# Designing a Minibinder Against the Helical Surface of a Membrane Protein

A surface of largely nonpolar helices poses a problem of recognition: its leucines, valines and alanines are chemically similar, yet a binder must settle among them in one particular orientation. The target here was an integral membrane protein from Actinomycetes, or possibly one domain of it, and the binder was a helical minibinder of 91 residues. All structures and outcomes described below were predicted by a model, and none was measured.

Target sequence: MPPEKKTLIPRPVTPRAHGLVDYALLGVWAGVPRLLGLPRRVRTVFQVMGLAQVGLNAVTDQPYALRRLVPFRVHGEIEKYSGPLYIVLPLVVGAWRDPRSRAFHLVFGAVLLTNFNLTNWWDSPTES

Starting binder sequence: SEKEKKRKEKEEKITKILIKLHQAIMLAAVLKALFADDIEEIEEEMKKKGDDEELKKEKKKTKKMDKETQEFFGGYIEYLLKILIAVKASP

Co-folded model of the target and the binder:
Amino acid sequence: MPPEKKTLIPRPVTPRAHGLVDYALLGVWAGVPRLLGLPRRVRTVFQVMGLAQVGLNAVTDQPYALRRLVPFRVHGEIEKYSGPLYIVLPLVVGAWRDPRSRAFHLVFGAVLLTNFNLTNWWDSPTES
Amino acid sequence: SEKEKKRKEKEEKITKILIKLHQAIMLAAVLKALFADDIEEIEEEMKKKGDDEELKKEKKKTKKMDKETQEFFGGYIEYLLKILIAVKASP
């Protein structure tokens, strides 16, 4: 039994699926906090982070891109090293002082981490 | 194969630059968003006071600072786009 930790976990999320999830989730991050009435600074942080990530996704080599400038694998590297900021920045502005903001952050943070860890970054973007 | 090794090294350098720029843009954009909230508070306070001369001075100073901040973020966004275009065009 020769498994490395995560090599046995299937990576079913294709570049197409990842791109779709990024747009949907980050669009929600950009819009829904206002609808939920979250504190203003918390809303602003989620909106800015969502828009920044949607902008990156729009120039990433995946089927739903506006311009295919950034290789999909590089998109994964950017998410890998930027993920901690997506977690920390809402905390800095006090998102966890408000129970609604905390729940929102935890749910969508978990979805982002799951999407990242289940994505096959080595899959061909044109074939998905 | 020496050519392919140099291409990989260049791509890796560009990837690291893109990571840093994305992080910097996110941090700068978050700072701008928090700063914009403060600008709104200042404008509302100036409305309440009703003192035209002093309020005009403060509003002009705040508007200039906000404009300079917006140009700073716009410059970073432009840099990101230029880097992304260069990465795509690079052999």

The model could not place the starting binder on the target with confidence. Each variant was made from, and compared with, the best design up to that point, termed the parent. All substitutions were in the binder.

## 1. K88M

Predicted binding after K88M was essentially unchanged. The substitution removed a positive charge from the binder's second helix, but neither design had a reliable position on the target, leaving no contacts to interpret. The starting design remained the parent.

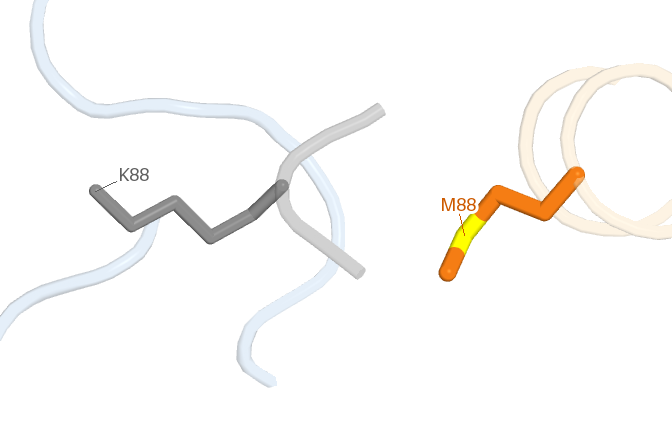
K88M with the old binder laid onto the new pose, showing the old side chain in gray and the new in orange; target residues, blue in close-ups, are too distant to appear. Only one of the repeated predictions is pictured each time, with dashes for its possible hydrogen bonds; some don't hold up in repeat predictions, and the text doesn't count them.

## 2. M26L and A29M

With M26L and A29M applied, binding was predicted to be enhanced. The binder now adopted a defined position. On its first helix, Leu26 lay against target Met49, Leu85, Tyr86 and Leu89, while Met29 met target Val48 and Ala52.

Leucine is less flexible than methionine, and methionine reaches much farther than alanine, so the pair plausibly fitted this nonpolar surface more closely. Neither substitution was tested alone, and both were carried forward.

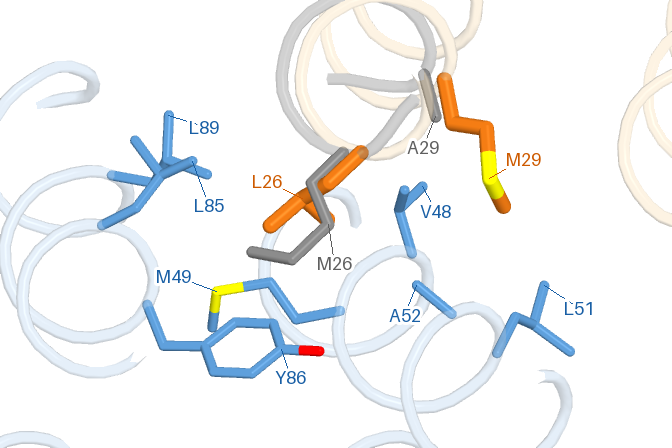
M26L and A29M with target Val48, Met49, Leu51, Ala52, Leu85, Tyr86 and Leu89.

## 3. K47A

The K47A variant's computed affinity was about the same as the parent's. Neither lysine nor alanine at this first-helix position made a lasting contact with the target, consistent with a site outside the interface. Lys47 was retained in the binder.

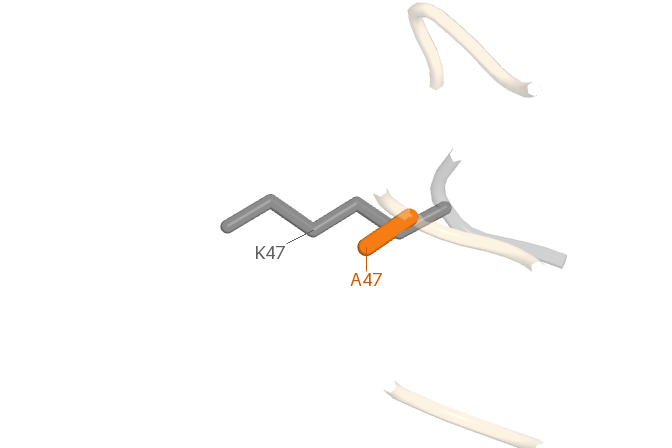
K47A, with no target residue near enough to be drawn.

## 4. L34M and L84W

For L34M with L84W, the model expected binding to hold. On the binder's first helix, Met34 kept the leucine's contacts with target Arg41, Thr44 and Val93 but lost Val45. On its second, Trp84 gave up the leucine's contacts with target Leu69 and Val70. Binder Val30 gained a contact with target Leu89, so the losses may have been either offset or unimportant. Neither substitution was kept.

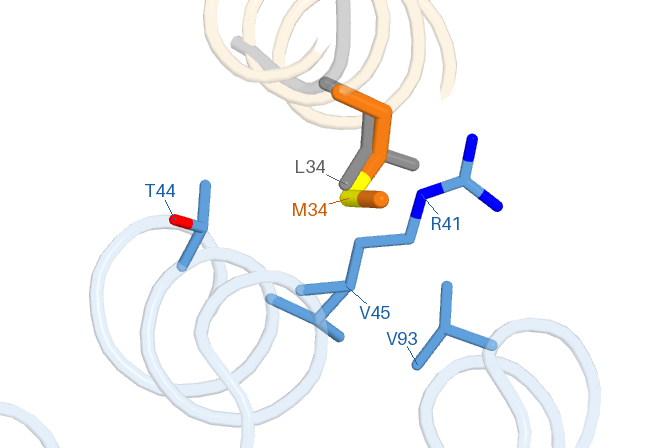
L34M with target Arg41, Thr44, Val45 and Val93.

## 5. F73Y

Once F73Y was made, the modelled interaction was preserved at about the parent's level. Binder Phe73, on the second helix, had rested against target Leu51, whereas the more polar tyrosine found no stable partner. Binder Leu34 also lost touch with target Val93. Neither contact appeared essential, and the parent stood.

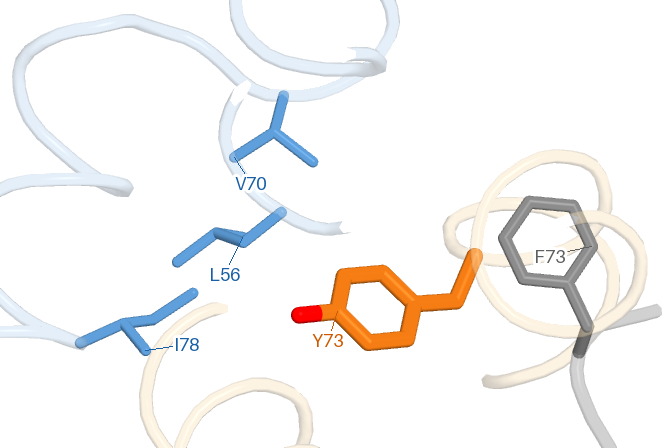
F73Y with target Leu56, Val70 and Ile78, the old binder laid onto the new pose.

## 6. L81M

Predicted binding with L81M held. Leu81, on the binder's second helix, had packed against target Leu69, while the more flexible methionine only grazed target Arg67 and Leu69. Loosening this contact had no evident cost, which suggested that it was peripheral. The substitution was not adopted.

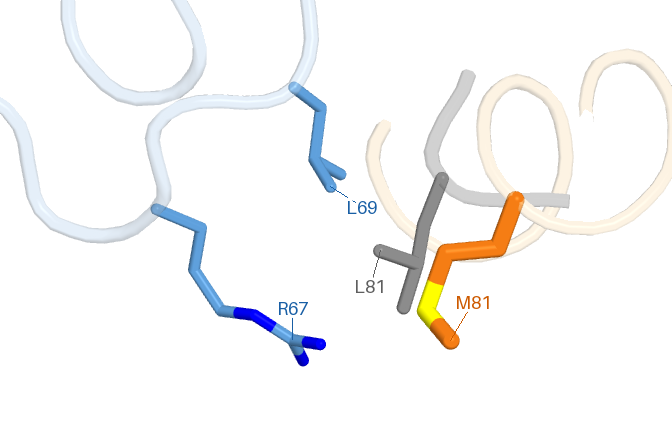
L81M with target Arg67 and Leu69.

## 7. D37V

Predicted binding after D37V was improved. Asp37, on the binder's first helix, had lain against target Arg40 and Thr44 and hydrogen-bonded to the threonine. Valine kept both packing contacts without that bond. Elsewhere, binder Gln23 gained a hydrogen bond to target Ser82, and binder Glu41 came against target Arg40, which lost its salt bridge to binder Glu40.

Burying a carboxylate is costly, so valine may have better suited the threonine methyl group and the arginine's aliphatic stem, although the other rearrangements could also have contributed. This variant became the parent.

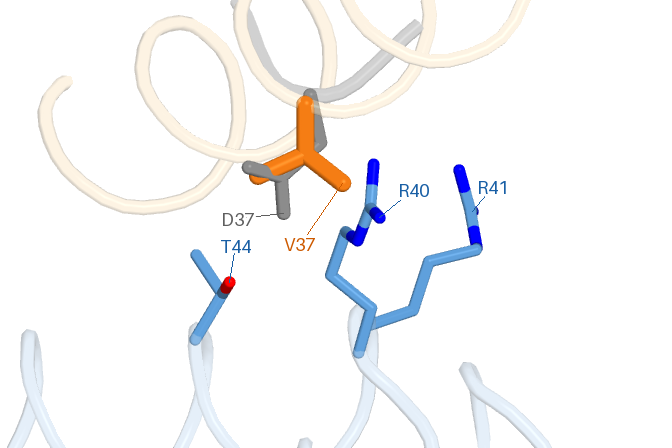
D37V with target Arg40, Arg41 and Thr44.

## 8. L18E and A33M

With L18E and A33M applied, binding was predicted to be greatly reduced, and the binder could no longer be placed reliably. In the parent's first helix, Leu18 had brushed target Val70, Val74 and Ile78, and Ala33 had lightly touched target Thr44 and Val48. A charge beside the nonpolar cluster or crowding at position 33 could have been responsible, but this variant could not separate the two. It was discarded.

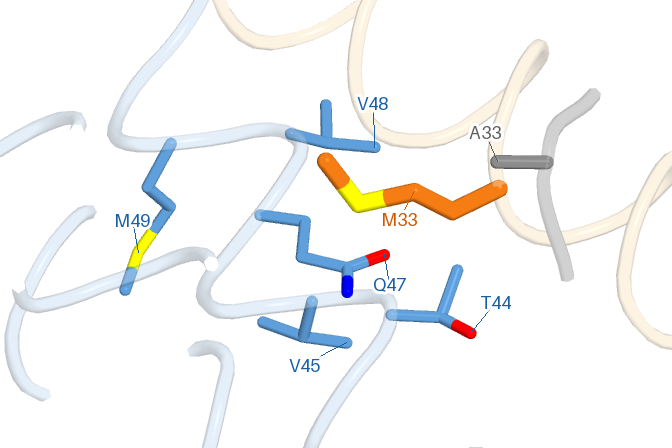
A33M with target Thr44, Val45, Gln47, Val48 and Met49, the variant laid onto the parent's pose.

## 9. E11D and A33F

The variant carrying E11D and A33F had about the same expected affinity as the parent. Position 11, on the binder's first helix, made no persistent contact with either side chain, while Phe33 packed against target Val48, which alanine had scarcely reached. Tolerance of so large a residue pointed to L18E as the likelier cause of the preceding loss, without proving it. The parent was retained.

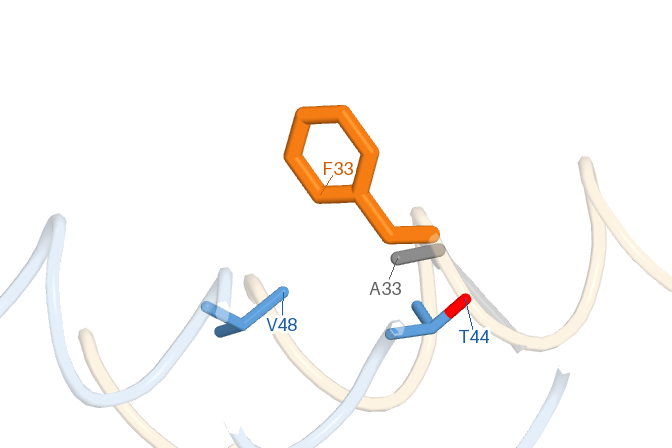
A33F with target Thr44 and Val48.

## 10. F73H and L84Y

For F73H with L84Y, the model expected binding to stay level. Binder position 73 lacked a stable contact both in this parent and as histidine, and position 84 exchanged target Val70 for Leu69. Binder Met29 gained target Leu51, while binder Gln23 lost its hydrogen bond to target Ser82. These second-helix sites again seemed permissive, and neither substitution was kept.

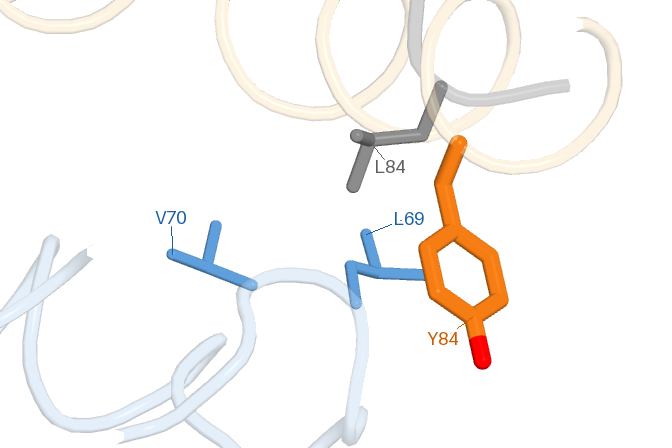
L84Y with target Leu69 and Val70.

## 11. L27Q

Once L27Q was made, the predicted interaction was preserved. Glutamine at this first-helix position lay against target Leu85 just as leucine had. Its methylene groups may have supplied the packing while its amide stayed exposed. The binder kept Leu27.

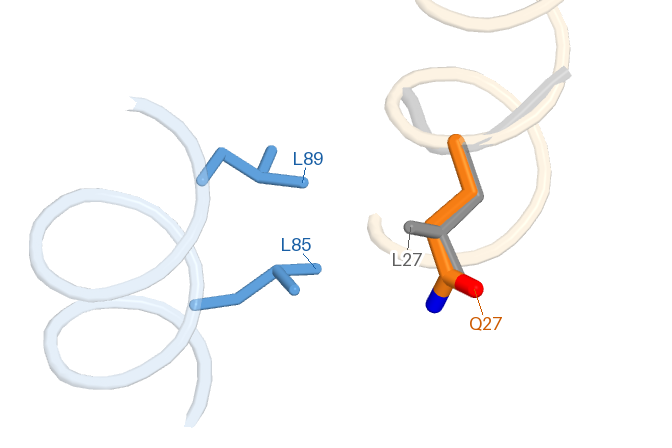
L27Q with target Leu85 and Leu89.

## 12. Q23K

Modelled binding with Q23K held. Gln23, on the binder's first helix, had hydrogen-bonded to target Ser82 and the backbone of target Tyr81 while resting on target Leu85. Lysine kept the backbone bond and packed against all three residues, but lost the bond to the serine. A long side chain ending in a hydrogen-bond donor apparently served in either form. The parent was unchanged.

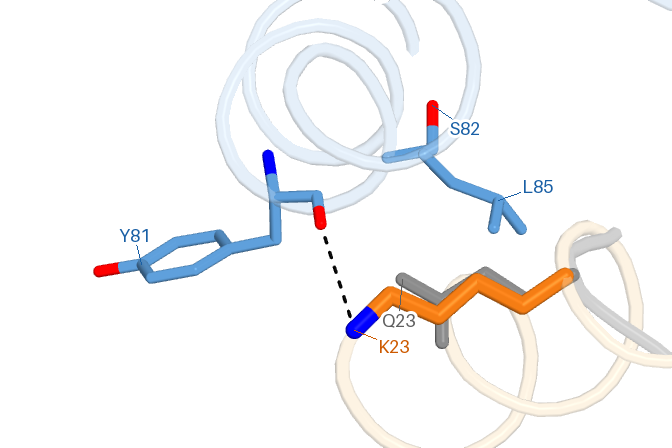
Q23K with target Tyr81, Ser82 and Leu85.

## 13. F73M

Predicted binding after F73M was essentially unchanged. Neither side chain engaged the target consistently, and, as with tyrosine and histidine, the identity of this binder residue seemed to matter little. The substitution was set aside.

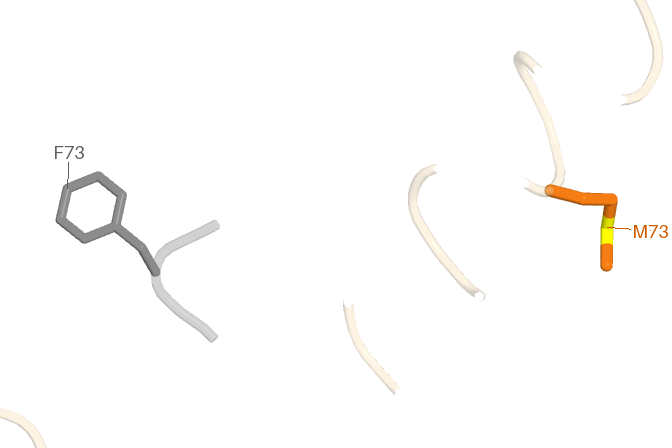
F73M with the old binder laid onto the new pose and no target residue close enough to be drawn.

## 14. L27D

With L27D applied, binding was predicted to be maintained. Where binder Leu27 had packed against target Leu85, the aspartate only skimmed target Leu85 and Leu89. Acceptance of both an amide and a charge suggested that position 27 lay at the rim of the interface. The parent again stood.

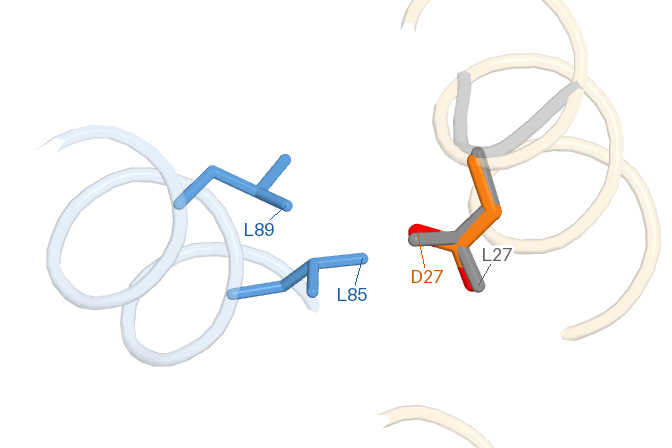
L27D with target Leu85 and Leu89.

## 15. M29I and V30A

The variant carrying M29I and V30A had a far lower computed affinity than the parent. Both first-helix residues had packed against target Val48, and after substitution the model found no dependable arrangement of the complex. The shorter, β-branched isoleucine may have fitted poorly, or alanine may have left a gap, but their separate effects were unknown. Both were rejected.

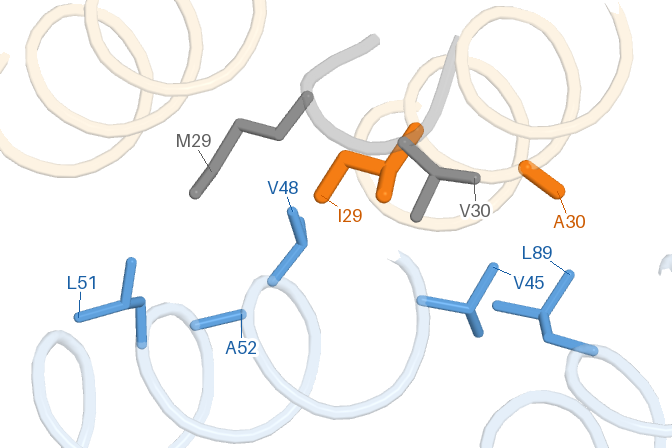
M29I and V30A with target Val45, Val48, Leu51, Ala52 and Leu89.

## 16. H22F

For H22F, the model expected binding to rise sharply. His22, on the binder's first helix, had sat among target Ala52, Leu56 and Ile78 and hydrogen-bonded to target Tyr86. Phenylalanine gave up that bond, kept the nonpolar contacts and added target Ser82. Binder Met29 also gained a contact with target Leu51.

The hydrogen bond had probably not repaid the cost of burying a polar imidazole in an aliphatic pocket, to which a phenyl ring was better matched. H22F was carried forward.

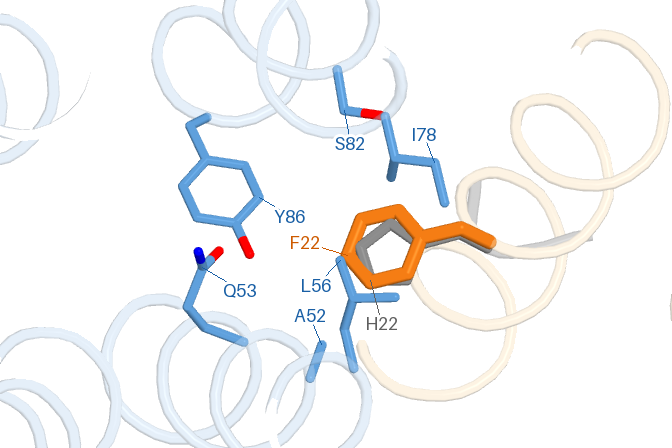
H22F with target Ala52, Gln53, Leu56, Ile78, Ser82 and Tyr86.

## 17. E53D

Once E53D was made, the predicted interaction was severely undermined. Position 53, on the binder's second helix, had no lasting target contact before or after, and the only loss was between binder Leu27 and target Leu89. The contacts did not explain so large an effect. Aspartate's lower helix propensity might have disturbed the binder's fold, but this was conjecture. The variant was discarded.

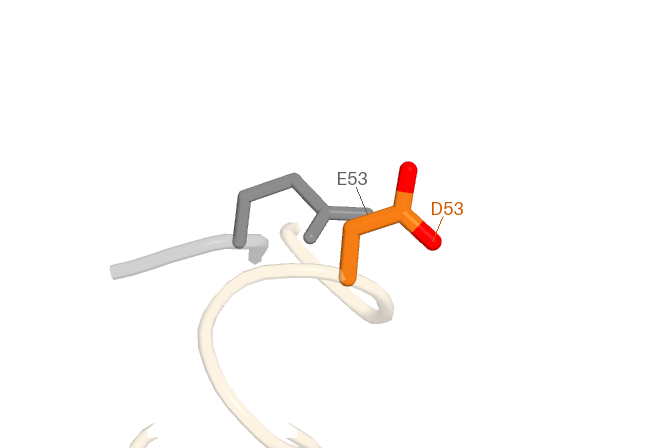
E53D, with no target residue near enough to be drawn.

## The resulting design and the target's preferences

The best design was variant 16, which combined H22F, M26L, A29M and D37V. It was predicted to bind far better than the starting design, through a confidently modelled interface.

Final binder sequence: SEKEKKRKEKEEKITKILIKLFQAILLAMVLKALFAVDIEEIEEEMKKKGDDEELKKEKKKTKKMDKETQEFFGGYIEYLLKILIAVKASP

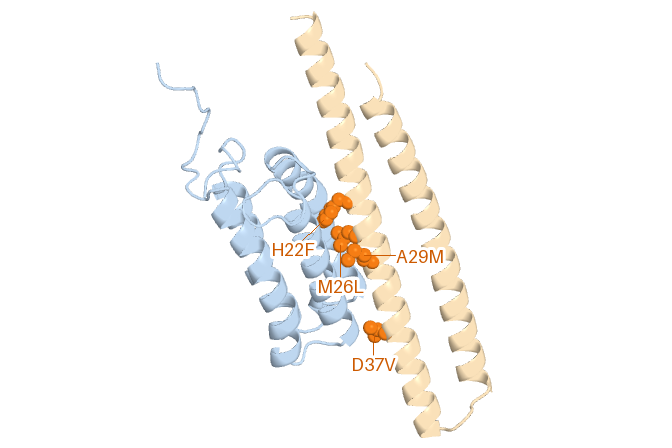
The final complex, with the target in pale blue, the binder in pale orange and side chains that differ from the start as orange spheres.

The predictions favored a nonpolar stripe along the binder's first helix. At its centre were a phenyl ring at position 22, facing target Ala52, Leu56 and Ile78, and a leucine at 26, set among target Met49, Leu85, Tyr86 and Leu89. Binder Met29 and Val30 covered target Val48, and binder Leu34 and Val37 extended the stripe to target Thr44. At the other end, binder Thr15 and Ile19 lay against target Glu77.

Polar contacts bordered this stripe. A long hydrogen-bond donor at binder position 23 reached the backbone of target Tyr81, and binder Asp38, Glu41 and Glu44 formed salt bridges with target Arg40 or Arg41, although these acids were never varied. Binder positions 27 and 73 accepted diverse side chains.

The predictions disfavored histidine at 22 and aspartate at 37 relative to nonpolar replacements, despite their hydrogen bonds. They also argued against aspartate at 53 and, on the evidence of paired substitutions only, against a negative charge at 18 and shorter side chains at 29 and 30. Overall, they favored close nonpolar packing along the first helix, with polar groups kept to its margins.